The binder covers a patch of β-strands and adjoining loops on an invasion associated locus B family protein from Hoeflea prorocentri. The strands offer mostly hydrophobic side chains, while the loops are rich in threonine.

Target sequence: MPDADVRVFKDWRVVCADRRPQDDAHAIRACTIRPYPDPFTERGGVISLVGRVVTTPTSREPLTLFVLKTRQGFLIPNGVELRIDQKKTHLLAYHSCDRGACTVPFAMTGALREAFEKGGQAQISVSTKQASKTHVTFSLLGFSAAIKAFEDSTR

Starting binder, a 94-residue minibinder: DSLREQFQFLKVIMSVIANQAKQGDYTKEELKELVIPLVKQFKSLLEKRSKESGDKKAKKMIKTIDEKAEEYISQGDYIKLLFALMNILQEVLN

Modelled complex:
């Protein structure tokens, strides 16, 4: 009956919907997780940050992949810097760019996962042609609860 | 999805994990838990390609993957295993 299941965890949102398979391919729950309300402005260097589960045909071990979209025009070789609470800088690599945006995927695992779960604020820094940086911040309040609900819903 | 799209997506996953591994984001055990399923998925896609198109190179690549997996798993070197998979996957996509 409901088209989508929406849950908000402070500054994070999880949205899930059942995906109707073509045949008898199993009904699966398709979920996304993202900061909410949208912290990214029209003038900022970041368009969106969205997490999804990626599955393999033969694996019972799903992986949560986040895709950061940035506006085109930034120095690609420098990558994107991600820092939680002014601690270790995580360097993210651009995957591809088109006319409107660049995509920057990363896995929500390991040390980065721990930083998100334990942190209060994240900062994304992108470099411009003039060797200056543009910074965008967003809240991690509620991330631990959101990611747990997200993963439980995607099982 | 076409089989080529599935190989391309697998390349994205491997590249992401490799980049984070190079920055020290994973313990050996965490990397093992990430890479072993990628071996299985890559072989599964190659088996499907072999059956659907009769591509004899796919069977050879599966054998190469098994040899590299045996070598690097015995050494506990999941970083080398991941890069070996990426090299073979690039050949698939060329």
């Amino acid at each position: 009956m409901p088209d989508a299941d929406v849950r908000v965890f402070k500054d994070w949102r999880v949205v899930c919907a059942d995906r109707r398979p073509q045949d008898d391919a199993h009904a699966i729950r398709a979920c996304t997780i993202r900061p909410y309300p949208d912290p990214f402005t029209e003038r900022g260097g970041v368009i969106s940050l969205v997490g999804r589960v990626v599955t393999t045909p033969t694996s019972r071990e799903p992986l949560t992949l986040f895709v950061l979209k940035t506006r085109q025009g930034f120095l690609i070789p420098n990558g994107v810097e991600l820092r939680i609470d002014q601690k270790k800088t995580h360097l993210l690599a651009y995957h591809s760019c088109d006319r409107g945006a660049c995509t920057v995927p990363f896995a929500m695992t390991g040390a980065l996962r721990e930083a998100f779960e334990k942190g209060g604020q994240a900062q994304i820094s992108v470099s411009t042609k003039q060797a200056s940086k543009t910074h965008v911040t967003f809240s991690l309040l509620g991330f631990s609860a959101a990611i747990k609900a997200f993963e439980d819903s995607t099982r | 999805d076409s089989l080529r799209e599935q190989f391309q997506f697998l390349k994205v996953i491997m590249s992401v994990i490799a980049n984070q591994a190079k920055q020290g984001d994973y313990t050996k055990e965490e990397l093992k838990e990430l890479v072993i399923p990628l071996v299985k998925q890559f072989k599964s896609l190659l088996e499907k390609r072999s059956k659907e198109s009769g591509d004899k190179k796919a069977k050879k690549m599966i054998k190469t993957i098994d040899e590299k997996a045996e070598e690097y798993i015995s050494q506990g070197d999941y970083i080398k295993l991941l890069f070996a998979l990426m090299n073979i996957l690039q050949e698939v996509l060329n």

The binder lays its first helix across target L65, H95 and P105 to A107. The following loop meets target K88 and T109 to A111, and the second helix runs past the target's T56 to T58 loop. All structures and binding outcomes here come from computational prediction, not experiment. Each mutant is compared with the parent sequence, the best design so far, and residues belong to the binder unless assigned to the target.

## Mutant 1

The first mutant is I17→V/L34→N/S44→F. All three original residues make only glancing contact: I17 with target L63, L34 with target L63 and T109, and S44 with target T58. The combination is predicted to be severely damaging, and no reliable bound arrangement emerges. Trimming one hydrophobic side chain and making another polar may loosen the binder's own packing, but the responsible substitution cannot be identified.

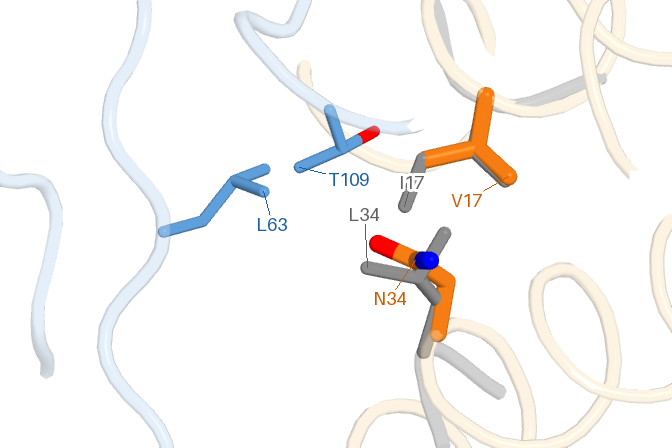
L34→N and I17→V near target L63 and T109, with old side chains gray, new ones orange and target residues blue. Here and below, any dashes link polar atoms that lie close in one sampled model; a bond that most other predictions lack is treated as absent in the text.

## Mutant 2

In I13→L/Q23→A/D25→F, I13 grazes target V54 and L63. Q23 packs against target L91 and hydrogen-bonds to its backbone, while its own backbone bonds to target K88. D25 forms a salt bridge with that lysine and a backbone hydrogen bond with target A111. Binding is predicted to weaken greatly, leaving no dependable pose. Alanine lacks the side-chain amide and phenylalanine the charge, so lost polar anchoring is a likely cause.

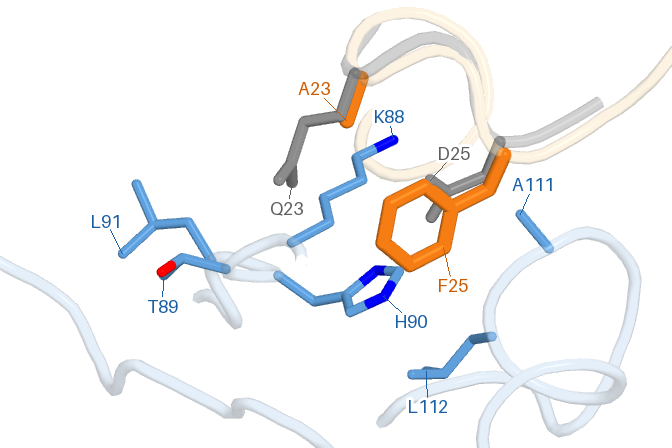
D25→F and Q23→A, overlaid on the parent's pose, near target K88, L91 and A111.

## Mutant 3

Q23→E/E30→R/Q41→Y alters the glutamine bonded to target L91, a glutamate brushing target G110, and a glutamine packed on target T56 and P57. It is predicted to destabilize the complex sharply. Y41 keeps the packing, and R30 gains a salt bridge to target E61 and a hydrogen bond to target T109. However, Y26 loses its bond to that threonine, and E23 retains only the backbone bond to target K88. Glutamate cannot donate a hydrogen bond as glutamine does, which may explain its release of target L91.

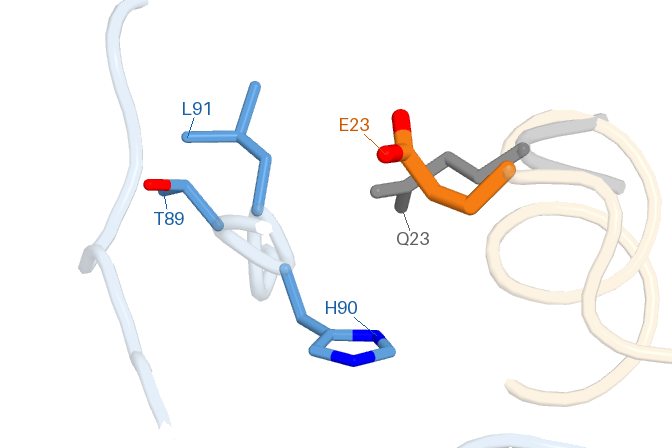
Q23→E beside target T89, H90 and L91.

## Mutant 4

Next comes V16→R/Q41→N. V16 nestles among target L65, P105, F106 and A107, while Q41 rests on target T56 and P57. The pair is predicted to be highly damaging, and the binder cannot be placed with confidence. Arginine is the stronger suspect, since it would force a long, charged side chain into a hydrophobic site fitted by valine.

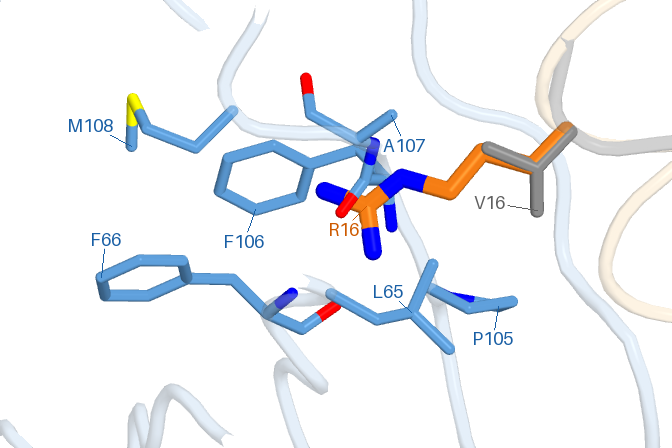
V16→R, overlaid on the parent's pose, among target L65, P105, F106 and A107.

## Mutant 5

V12→R/L34→F replaces a valine packed against target H95 and a leucine skimming target L63 and T109. A large loss of binding is predicted, with no credible complex. Arginine may be a poor neighbor for the histidine, or the rigid aromatic ring may crowd position 34; this mutant cannot distinguish the two.

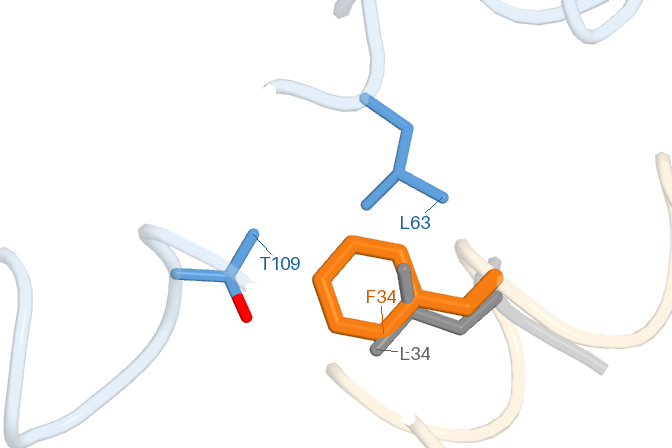
L34→F near target L63 and T109.

## Mutant 6

L34→N/K40→L changes two peripheral residues, with L34 close to target L63 and T109 and K40 close to target T58. The mutant is predicted to weaken binding. N34 keeps the same faint contacts, L40 has no lasting partner, and Q23 loses its backbone bond to target K88. That distant loss suggests a shift in how the binder sits. Since a pose survives, N34 alone probably does not explain the collapse of mutant 1.

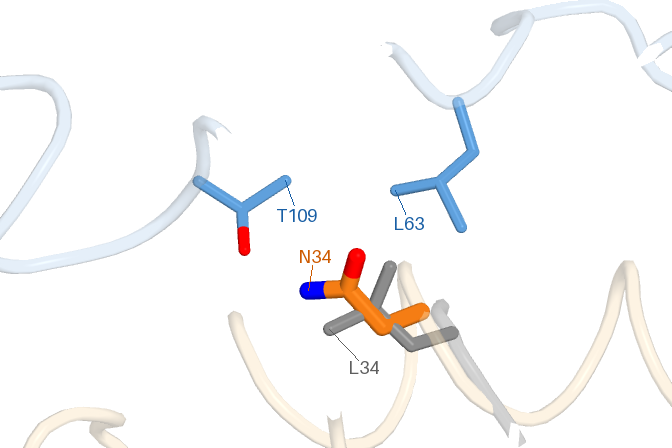
L34→N beside target L63 and T109.

## Mutant 7

In Q20→L/Y26→P/E30→M, Q20 packs on target A107 and hydrogen-bonds to its backbone. Y26 lies against target T109 and G110, bonding to the threonine, and E30 grazes the glycine. These substitutions are predicted to destabilize the complex severely, and no convincing pose remains. Neither leucine nor proline can supply the side-chain hydrogen bonds, and proline may also distort the binder's loop.

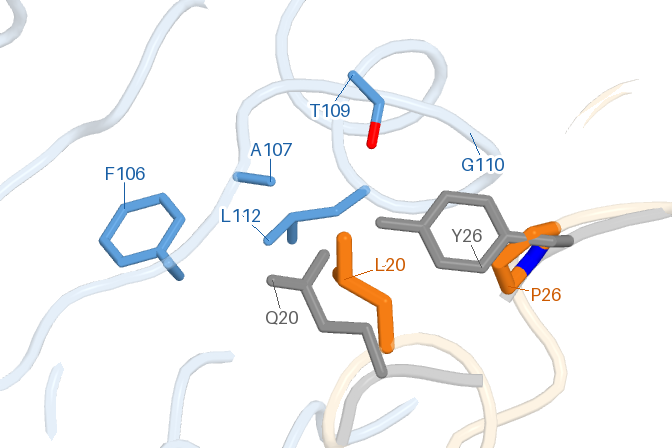
Q20→L and Y26→P, overlaid on the parent's pose, near target A107, T109 and G110.

## Mutant 8

I13→W/G24→L/L34→Y enlarges three residues that make light contact: I13 with target V54 and L63, G24 with target K88, and L34 with target L63 and T109. The result is predicted to be very damaging, with the binder's placement left uncertain. Light contact need not mean spare room. The rings may crowd the interface, and leucine may resist a loop conformation that glycine allows.

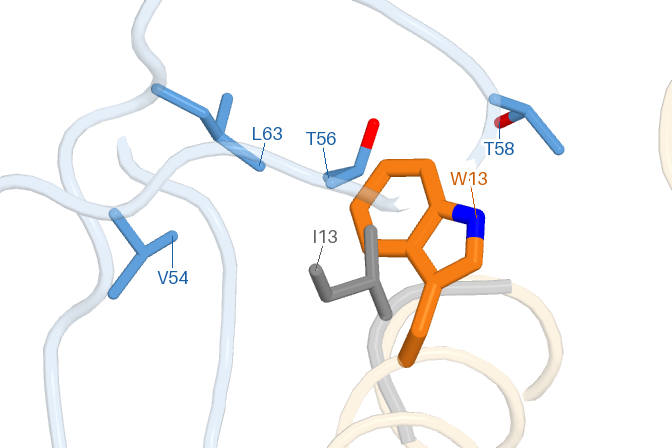
I13→W near target V54, T56, T58 and L63.

## Mutant 9

Q6→E/Q20→R exchanges one glutamine that brushes target P57 and another bonded to the backbone of target A107. Predicted binding weakens drastically, and no trustworthy pose is found. Position 20 is the likelier cause, given its closer involvement. Arginine can donate hydrogen bonds, but its length and charge may not suit the space glutamine occupies.

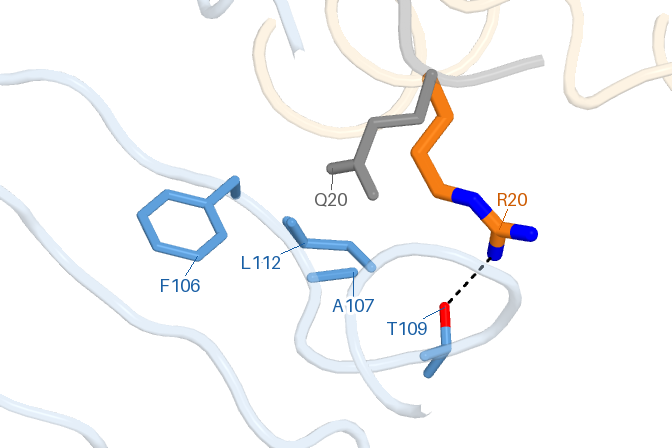
Q20→R near target F106, A107, T109 and L112.

## Mutant 10

N19→V/Q20→I/Q41→K removes the amides bonded to the backbone of target L91 and A107, along with the glutamine resting on target T56 and P57. The complex is predicted to be strongly destabilized and has no well-defined arrangement. Valine and isoleucine would leave those backbone groups without their partners, and their β-branching is also less favorable in a helix than glutamine.

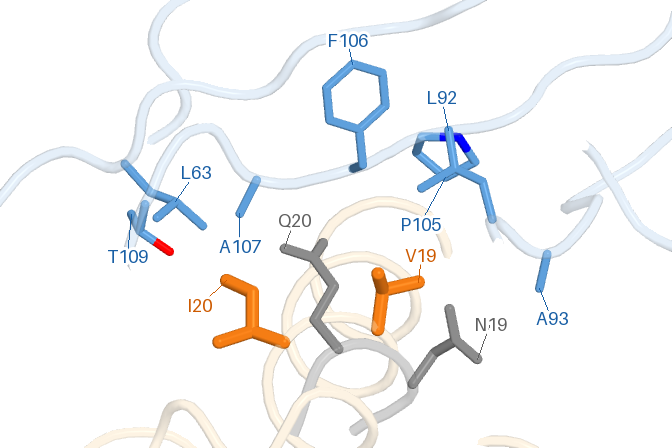
Q20→I and N19→V near target L92, A93, F106 and A107.

## Mutant 11

In V12→E/E33→K, V12 packs on target H95, whereas E33 has no persistent target contact. The pair is predicted to strengthen binding and becomes the parent sequence. E12 still packs on the histidine, and K33 just reaches target E61. No new salt bridge appears, but general charge complementarity may help: an acid now borders the histidine, and a base replaces an acid near the target's glutamate. This would fit the poor showing of R12, although neither substitution is tested alone.

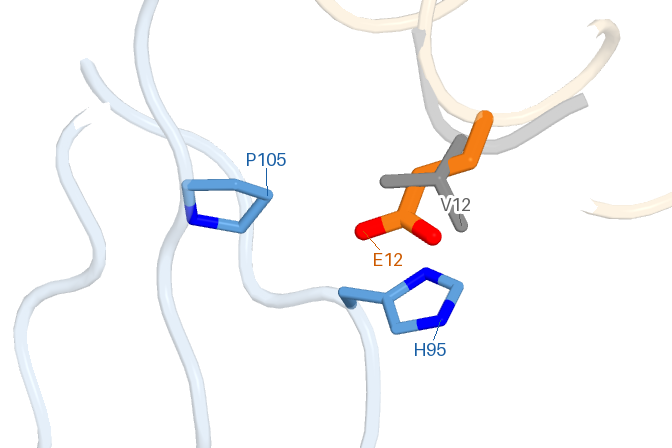
V12→E beside target H95 and P105.

## Mutant 12

I13→L/Y26→F/L34→M is chemically conservative. In the parent, I13 grazes target V54, T56 and L63, and L34 grazes target L63 and T109. Y26 packs on target T109 and G110 and hydrogen-bonds to the former. The mutant is predicted to be damaging. L13 now packs on target L63, M34 on target T109, and P37 on target S59. F26 keeps the ring contacts but loses the hydrogen bond, suggesting that the tyrosine hydroxyl is worth more than the added packing.

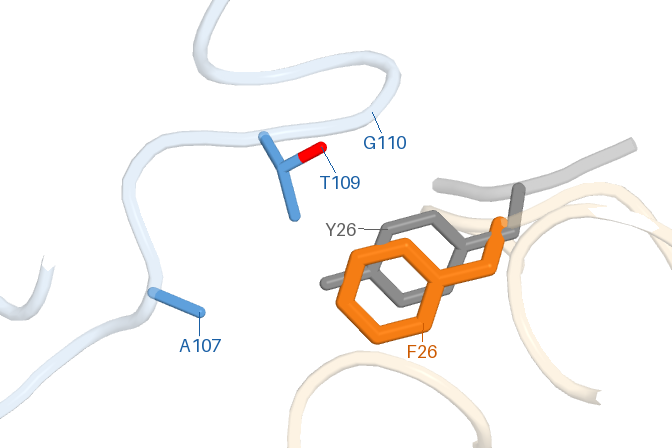
Y26→F beside target A107, T109 and G110.

## Mutant 13

A18→H/Q41→A/S44→F centers on the second helix. In the current parent, Q41 hydrogen-bonds to target T56 and T58 and packs on target T56 and P57. S44 only brushes target T58, and A18 has no steady partner. The combination is predicted to stabilize the complex, and all three substitutions are carried forward.

F44 packs on target P57 and T58, A41 touches target T56, and H18 stays clear of the target. An aromatic face against proline plausibly outweighs the lost hydrogen bonds, with alanine perhaps making room. F44 also occurs in mutant 1, so any benefit appears to depend on its context.

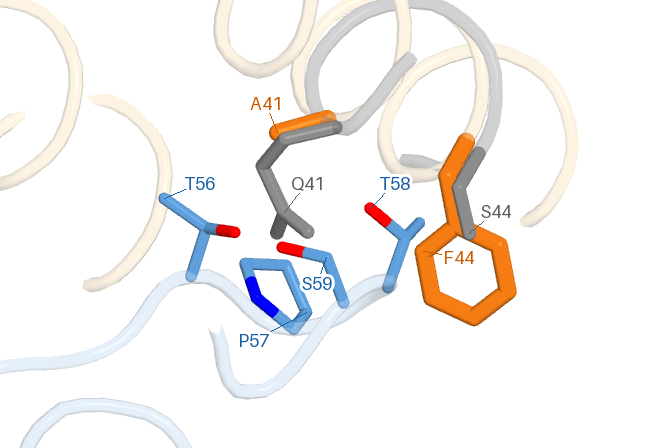
Q41→A and S44→F against the target loop from T56 to S59.

## Mutant 14

In T27→S/P37→M/K40→D, neither T27 nor P37 holds a steady contact in the parent, and K40 lightly touches target T58. The substitutions are predicted to be tolerated, with essentially no change, so the parent sequence is kept. M37 gains packing on target S59, D40 still grazes target T58, and S27 stays out of contact. These peripheral positions seem to contribute little, even when a charge is reversed.

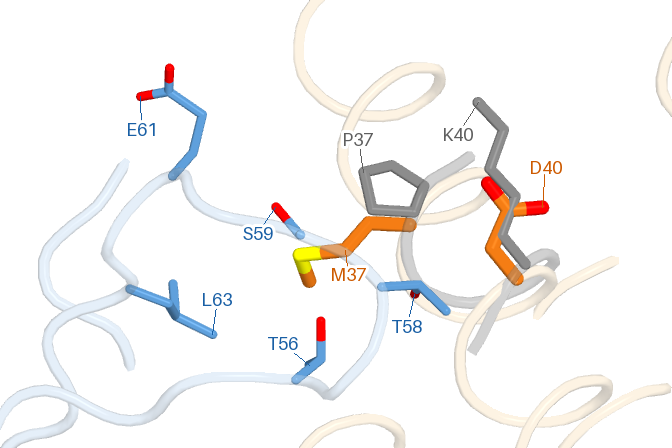
P37→M and K40→D near target T58, S59 and E61.

## Mutant 15

K11→L/V16→A/E52→K changes two residues without stable target contacts, together with the valine seated among target L65, P105, F106 and A107. It is predicted to weaken binding greatly. A16 keeps target P105 and F106 but loses the other two, and K52 remains uninvolved. New packing joins L11 to target H95, I13 to target V54, N19 to target A93 and Q20 to target F106. Yet the hydrogen bonds from Q23 to target K88 and from Y26 to target T109 disappear. Alanine may underfill the site, letting the helix settle differently at the expense of those bonds.

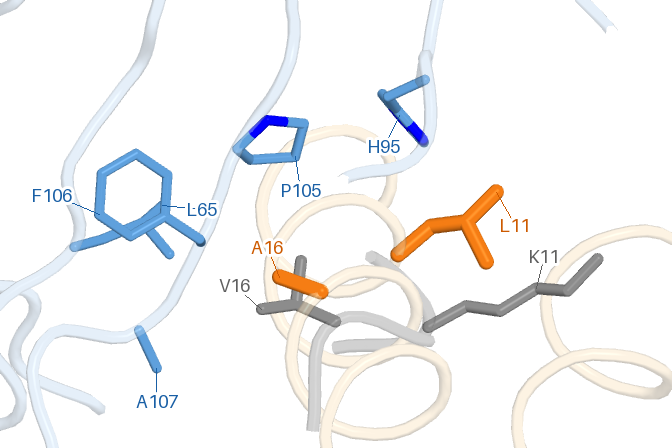
V16→A and K11→L near target L65, H95, P105, F106 and A107.

## Mutant 16

In F9→W/I13→E/P37→E, F9 packs on target V54, I13 skims target V54 and L63, and P37 lacks a regular partner. The mutant is predicted to be severely damaging, and no reliable pose is obtained. Glutamate at position 13 would put a charge against hydrophobic surface, while tryptophan may be too large for position 9.

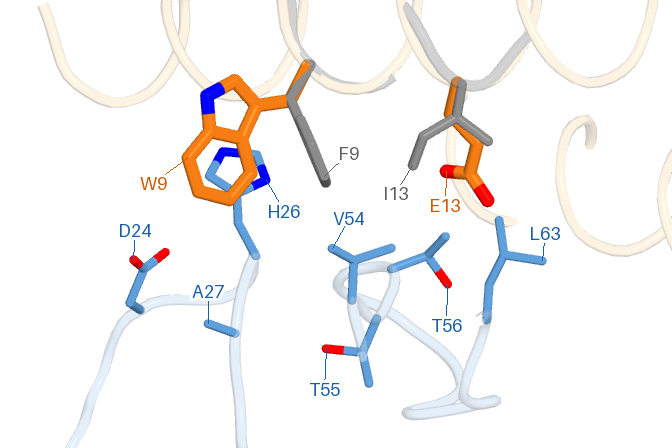
F9→W and I13→E, overlaid on the parent's pose, near target V54, T56 and L63.

## What the target asks of a binder

The best design is mutant 13, which carries V12→E/A18→H/E33→K/Q41→A/S44→F. It is predicted to bind far better than the starting design, with a confidently modelled interface.

Final sequence: DSLREQFQFLKEIMSVIHNQAKQGDYTKEELKKLVIPLVKAFKFLLEKRSKESGDKKAKKMIKTIDEKAEEYISQGDYIKLLFALMNILQEVLN

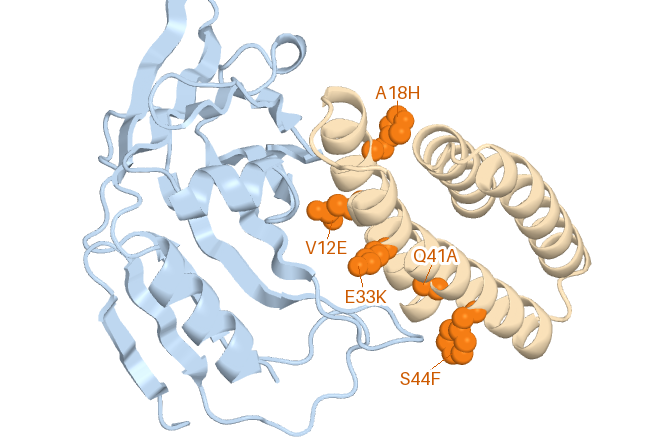
The final complex, with the target pale blue, the binder pale orange and side chains that differ from the start as orange spheres.

The predictions favor a fitted hydrophobic center bordered by precise polar contacts, though every inference comes from combined substitutions. Position 16 appears to need a compact side chain such as valine against target L65 and P105 to A107, supported by F9 on target V54. The amides of N19, Q20 and Q23 bond to the target backbone at L91 and A107. D25 supplies an acid for target K88, and Y26 a ring and hydroxyl for target T109.

The gains come at the margins, with E12 beside target H95 accompanied by K33 near target E61, and with small A41 and aromatic F44 against the target's T56 to T58 loop. The predictions disfavor replacing the hydrogen-bonding side chains at positions 19, 20, 23, 25 and 26, enlarging or shrinking position 16, and putting bulk or charge at position 13. Every mutant that replaces L34 also fares worse. Added packing does not appear to repay the loss of the hydrogen bonds around the first helix and its loop.